The target is an ester cyclase from Amycolatopsis: MPTTRETVERFYAELFNGRRFDLIDELLTPDAVNHGPTDEPAREAVAGADRIVHESFSDAVLHVDDILVDGDKAAVRWTMTGTHDGDFLGTPATGKAIRMGATVVFGLRDGRIAELWPQLDFHGLIRQVTGA

The starting design is an 82-residue minibinder: SKEEEIRASQIASKYMRLLFQAKMRGKLTEATIRKLAKELAAELKKVVPDDPEAIKELLRQFLVVSGLADQAEEIVDEIMAQ

Modelled complex:
């Protein structure tokens, strides 16, 4: 059974950065919950978010800055960098370099992600794509 | 104040994430954008009631990123006139 750290590392390095979206079923429980502004099924949320980010910022890389683990929970701090080279929501590409910081808490069950609590600096990202 | 700026930015991030959710669900319509903009303004008024220019700027950013850039000034004016 994978450790909490191993699962979380693969989520960012392989699923997101490696574009291995087939790993969603392996790394997340079928009932996983994303605790965003409203609760939503995590498998759908992760798939949708990764798709939109890669379409909008085709060179996006998520840099894991810290991983803190306690049992079946982890807190991860990361920085995403990329270039605004596709549409983002309703904003056409600007060609600007972008950077967004975040902290995400994970809860695991049986070596797979069962819950996420993301805190993302979306306002910071939006300022970068709208301030031209 | 710095605390008010941080709170306002957190509220803005929440509403921009709601736009993102709507986009993922194929439901990012002008009606949804306008509804969320009104809710955003109401929450910002609770946190920065004495700084209407900060509220206006956050509303503009929200409306621009959502695809209503051409209408943003008009919509901001309508919302703030309430």
């Amino acid at each position: 059974m994978p450790t909490t750290r191993e699962t979380v590392e693969r989520f960012y390095a392989e699923l997101f950065n490696g574009r291995r979206f087939d790993l969603i079923d392996e790394l997340l429980t079928p009932d996983a919950v994303n605790h965003g502004p409203t609760d939503e099924p995590a498998r759908e949320a992760v798939a949708g978010a990764d798709r939109i980010v890669h379409e909008s910022f085709s060179d996006a890389v998520l840099h894991v800055d810290d991983i803190l683990v306690d049992g079946d929970k982890a807190a991860v701090r990361w920085t995403m960098t990329g270039t605004h080279d596709g549409d983002f929501l309703g904003t056409p590409a600007t060609g600007k370099a972008i950077r967004m910081g975040a902290t995400v808490v994970f809860g695991l069950r049986d070596g797979r992600i069962a819950e996420l609590w993301p805190q993302l600096d979306f306002h910071g990202l939006i300022r970068q794509v709208t301030g031209a | 104040s710095k605390e008010e700026e941080i709170r306002a930015s957190q509220i803005a991030s929440k509403y921009m994430r709601l736009l993102f959710q709507a986009k993922m669900r194929g439901k990012l319509t002008e009606a949804t954008i306008r509804k969320l903009a009104k809710e955003l303004a109401a929450e910002l008024k609770k946190v920065v009631p004495d700084d209407p220019e900060a509220i206006k700027e956050l509303l503009r950013q929200f409306l621009v990123v959502s695809g209503l850039a051409d209408q943003a000034e008009e919509i901001v004016d309508e919302i703030m006139a309430q």

The binder's first and third helices cover a largely hydrophobic site that includes the target's Ile52, Phe88, Leu89, Phe122 and Ile126. Target Pro37 extends this surface, while Glu40, His123 and Arg127 offer polar partners. Nothing here is measured: all structures and outcomes are computed predictions. Each round mutates the best design so far, called the reference.

## Round 1

Is the variant with K14R, L19Q, L58E and V65A worth making for tighter binding? No, it is predicted to bind far worse. It has no reliable placement, so only the old contacts offer clues. Binder Val65 nestles against target Phe88, Leu89, Ile126 and Thr130, and alanine may leave that space underfilled, though any of the mutations could contribute.

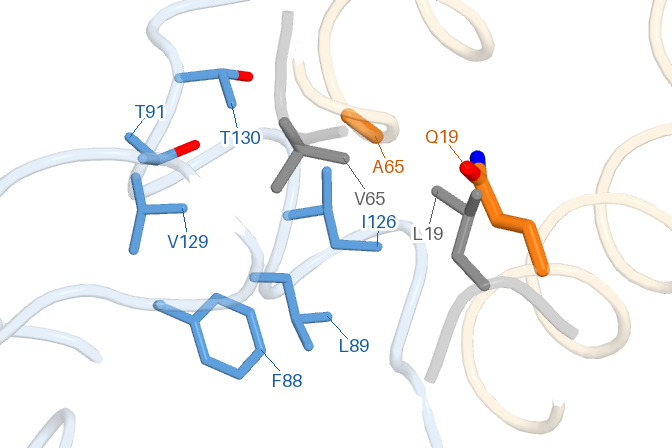
V65A and L19Q near target Phe88, Leu89 and Ile126, with old side chains gray, new ones orange and target residues blue. Only one of the repeated predictions is pictured each time, with dashes for its possible hydrogen bonds; the text follows the consensus of the predictions, so the two can differ.

## Round 2

Does the variant with V64L and G67Y lose affinity? Yes, predicted affinity drops steeply, and its position becomes uncertain. In the reference, binder Val64 meets target Thr130 and the loop's Gly67 grazes target Gly90. Larger side chains may crowd this edge.

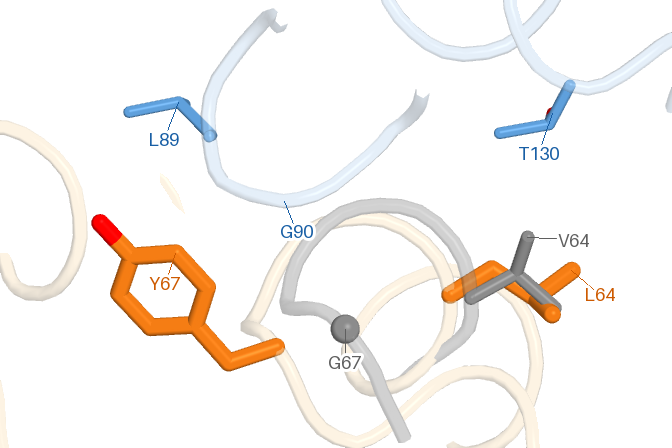
V64L and G67Y near target Leu89, Gly90 and Thr130.

## Round 3

With R17M and V64T, is binding tighter or looser? Tighter, by prediction, and this becomes the reference. Binder Met17 gives up arginine's hydrogen bond to the target's Pro118 backbone but adds Leu120 to its contacts with Pro37 and Phe122, plausible company for a nonpolar chain. Binder Thr64 still meets target Thr130. Neither mutation is tested alone.

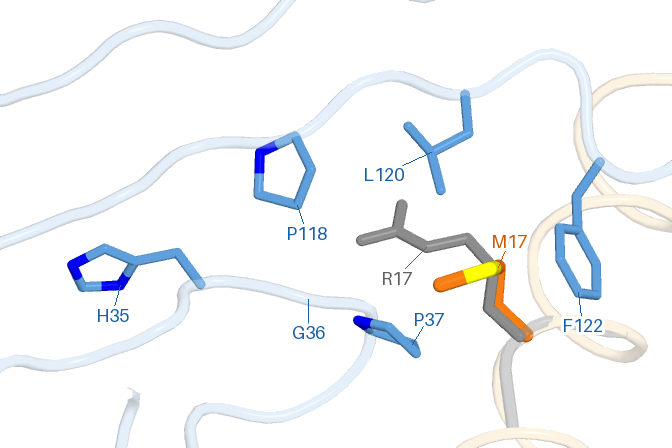
R17M among target Pro37, Pro118, Leu120 and Phe122.

## Round 4

Are M16L, L18Y, F20V and R25D bad news for binding? Yes, modelled binding suffers badly. Shrinking binder Phe20 loses target Ala49, Ile52 and Phe88, although valine picks up Leu89. Binder Leu16 misses target His123, and Asp25 cannot keep arginine's salt bridge to target Glu40. Binder Tyr18 stays on target Pro37. Lost packing and charge pairing may both matter.

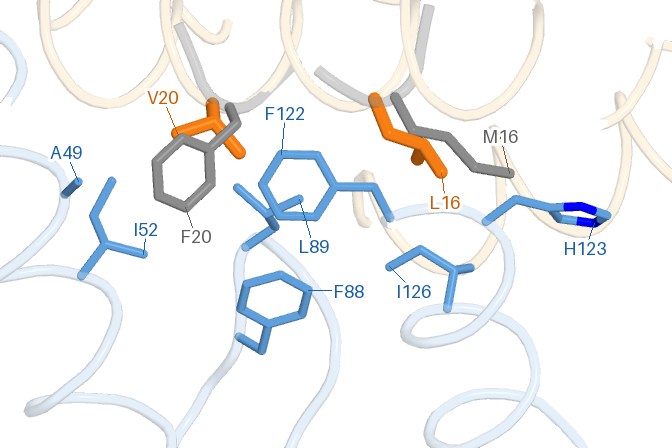
F20V and M16L near target Ile52, Phe88, Phe122 and His123.

## Round 5

Do R25D and T64S sacrifice binding strength? Yes, much of the predicted strength goes. Binder Asp25 puts a negative charge beside target Glu40, probably turning attraction into repulsion. The binder's smaller Ser64 also lets go of target Thr130, and its neighbour Val65 loses target Phe88 and Leu89.

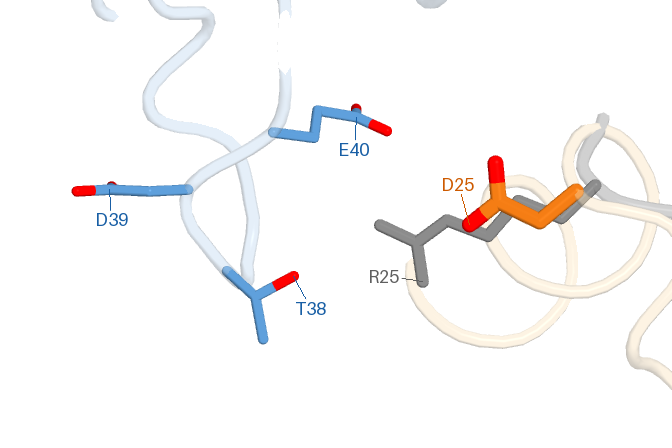
R25D beside target Thr38, Asp39 and Glu40.

## Round 6

Do F20Y and Q21R reduce affinity? Yes, computed affinity falls sharply. Binder Tyr20 loses target Ala49, Phe88 and Phe122, perhaps because its hydroxyl suits that nonpolar patch poorly. Binder Arg21 gains a salt bridge to target Glu40 but forfeits glutamine's hydrogen bonds to target Thr38. A new charge pair guarantees nothing.

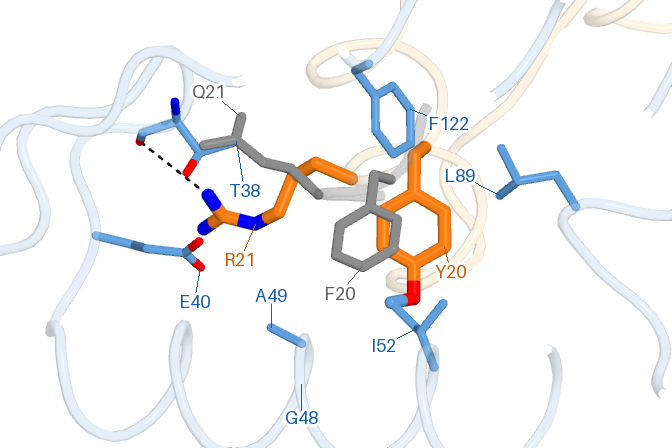
Q21R and F20Y near target Thr38, Glu40, Ile52 and Phe122.

## Round 7

Would L19Q with F20T be worth synthesizing? No, much weaker binding is expected, and no dependable complex emerges. Binder Leu19 only brushes target Leu89, whereas Phe20 bridges the target's Ile52, Phe88 and Phe122. Small, polar threonine seems a poor substitute for that ring.

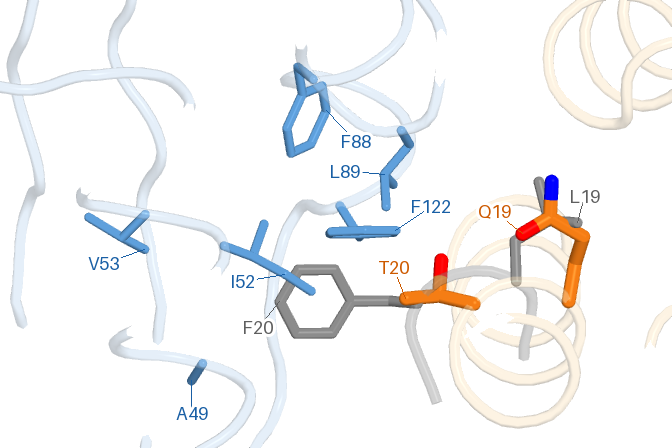
F20T and L19Q near target Ile52, Phe88, Leu89 and Phe122.

## Round 8

Is affinity lost with F20Y, Q21N, S66Q and G67H? Yes, the predicted loss is large, and the new contacts cannot be trusted. Binder position 20 again gains a hydroxyl, the shorter Asn21 may not reach target Thr38 and Glu40, and both remaining mutations add bulk near target Gly90.

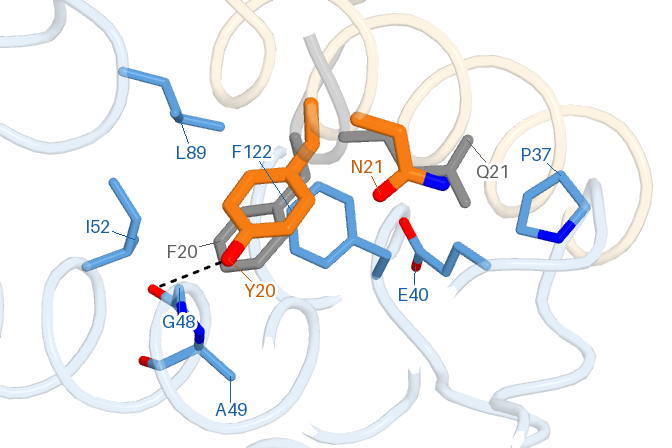
F20Y and Q21N near target Pro37, Glu40, Ile52 and Phe122.

## Round 9

Do M17L and Q61R tighten or loosen binding? Neither: predicted binding is about the same, so the reference stays. Binder Leu17 keeps methionine's partners. Binder Arg61 retains the hydrogen bond to target His123 and reaches Ile126, Arg127 and Thr130, but repulsion from Arg127 may cancel the added packing.

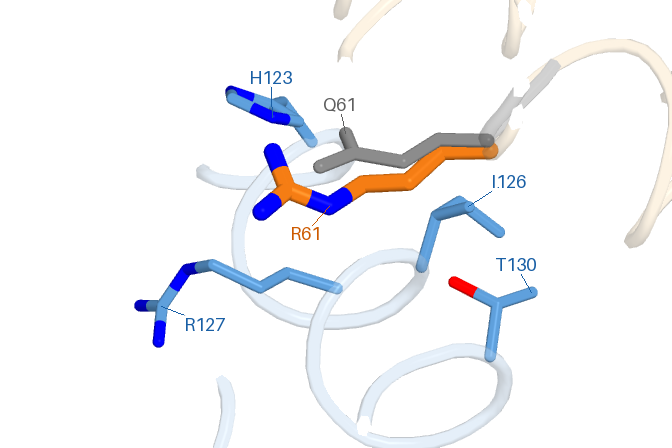
Q61R beside target His123, Ile126, Arg127 and Thr130.

## Round 10

Is M17Y with K27E bad news? No, modelled binding rises greatly, and both mutations enter the reference. Binder Tyr17 keeps target Pro37, Leu120 and Phe122, adds Gly36 and Pro118, and hydrogen-bonds to Asn34. A broad ring with a polar tip appears to suit this spot. Binder loop position 27 makes no lasting contact before or after, but its charge reversal could contribute.

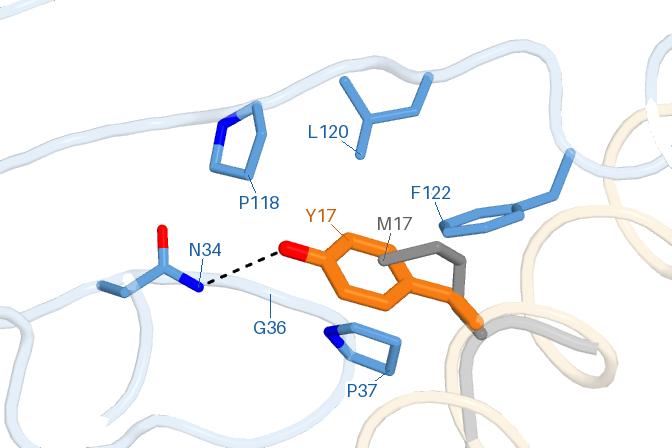
M17Y among target Asn34, Pro37, Pro118 and Phe122.

## Round 11

Do A41G and S66A cost binding strength? No, predicted strength is preserved, though neither is carried forward. Binder position 41, in the second helix, has no stable target partner, and position 66 only skims target Gly90 with either side chain.

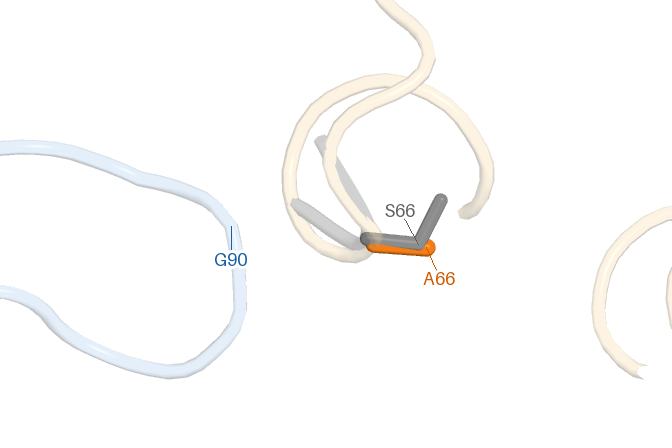
S66A beside target Gly90.

## Round 12

Do L18M, M24I, L28M and L58I lower affinity? No, computed affinity increases, giving a new reference. Binder Met18, Met28 and Ile58 keep their respective target partners, Pro37, Leu89 and His123. Binder Ile24 holds target Gly48 and Ala49 but releases Ala45 and Ile52, while binder Ser13 now rests against target Phe122. These contacts do not clearly explain the gain.

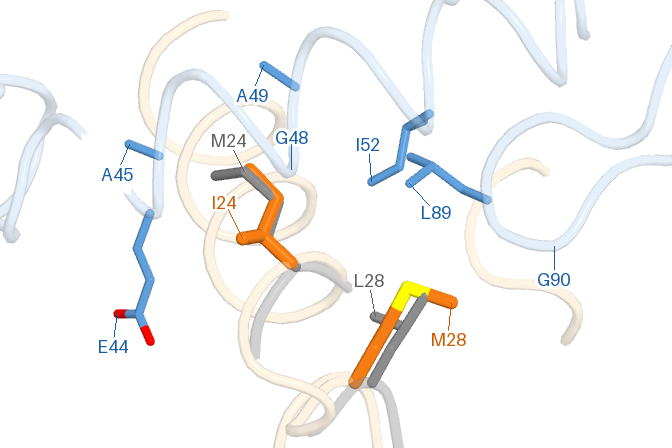
M24I and L28M near target Gly48, Ala49, Ile52 and Leu89.

## Round 13

Is F20N with S66Y worth making? No, it is expected to bind far more weakly and finds no convincing position. Binder Asn20 offers an amide to the hydrophobic patch that phenylalanine occupies, and Tyr66 may be too bulky beside target Gly90.

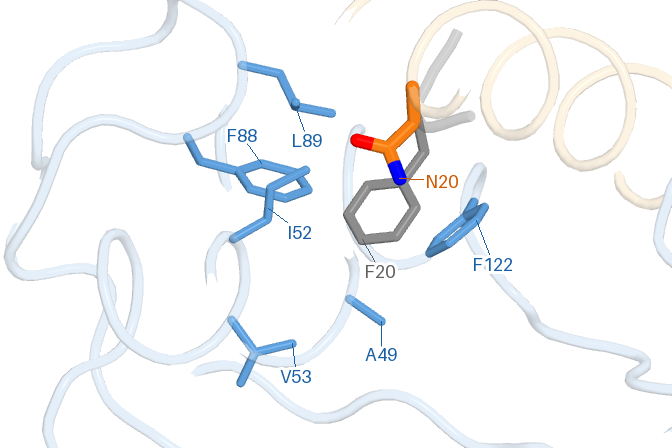
F20N near target Ala49, Ile52, Phe88 and Phe122.

## Round 14

Does the variant with S9E, I24M, I58V and T64A lose affinity? Yes, predicted affinity declines. Binder Glu9 forms a salt bridge with target Arg127 but also approaches the negative Asp121. Binder Met24 regains target Ala45 and Ile52, while the binder's smaller Val58 and Ala64 scarcely reach target His123 and Thr130, respectively. Repulsion and thinner packing may outweigh the additions.

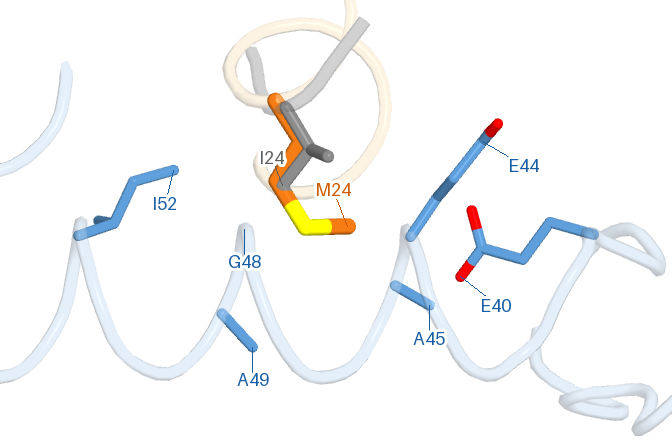
I24M near target Ala45, Gly48, Ala49 and Ile52.

## Round 15

Do S13N, K14P, M16Q and K23R make binding tighter or looser? Neither, by prediction, and the reference stands. Binder Asn13, Gln16 and Arg23 add hydrogen bonds to the target backbone at Leu120, His123 and Leu89, respectively, and binder Pro14 stays against target Pro37. However, Gln16 loses target Phe122, and binder Ser9, Ala12 and Ile58 lose contacts with target His123, so the changes may balance.

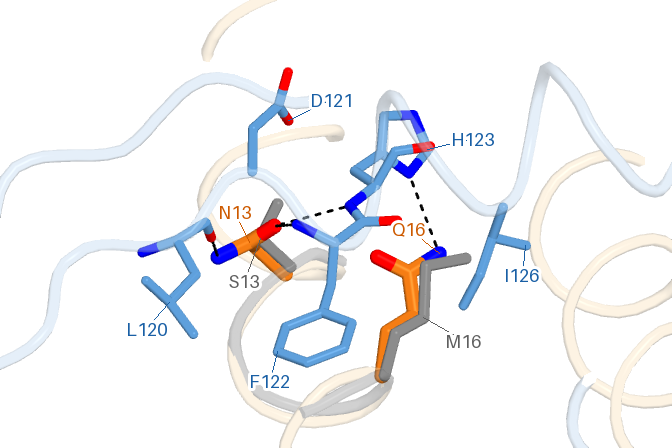
S13N and M16Q near target Leu120, Phe122 and His123.

## Round 16

Do Y17E and Q61E reduce affinity? No, computed affinity seems steady, and the reference is kept. Binder Glu17 retains only target Pro37 and Phe122. Binder Glu61 keeps the hydrogen bond to target His123 and touches the oppositely charged Arg127. Either that compensates, or tyrosine's extra contacts matter less than they appear to.

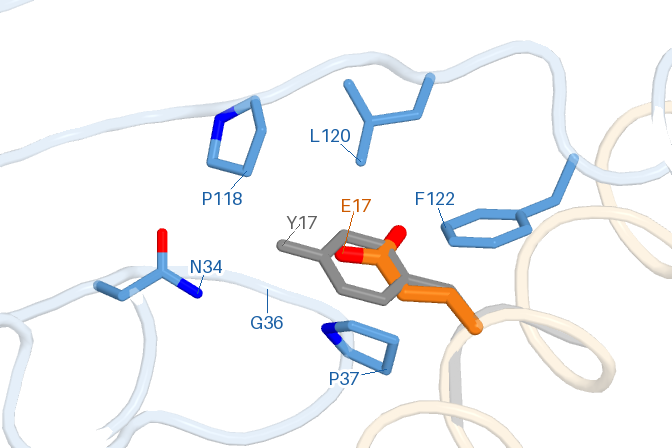
Y17E among target Asn34, Pro37, Leu120 and Phe122.

## What the predictions favor

The best design comes from round 12. It carries R17Y, L18M, M24I, K27E, L28M, L58I and V64T, and is predicted to bind far better than the start, with a confidently modelled interface.

Its sequence is: SKEEEIRASQIASKYMYMLFQAKIRGEMTEATIRKLAKELAAELKKVVPDDPEAIKEILRQFLTVSGLADQAEEIVDEIMAQ

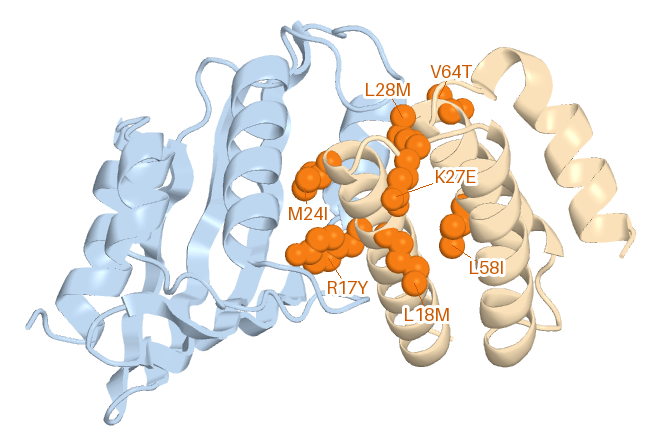
The final complex, with the target pale blue, the binder pale orange and side chains that differ from the start as orange spheres.

The predictions favor a hydrophobic centre, with binder Phe20 and Val65 covering the target's Ile52, Phe88, Leu89, Phe122 and Ile126. Beside it, they favor binder Gln21 hydrogen-bonding to target Thr38 and Glu40, and binder Arg25 pairing with that glutamate. Tyrosine at binder position 17 accompanies the largest gain, although glutamate is tolerated there alongside Q61E. Binder positions 58 and 64 appear to need enough side chain to reach target His123 and Thr130, while position 61 accepts varied hydrogen-bonding partners for His123.

Because mutations always come in groups, the warnings are inferences. Avoid replacing binder Phe20, since every variant lacking it is predicted to bind far worse. Be wary, too, of a negative charge at position 25, a smaller side chain at 65, and bulky residues at 66 or 67.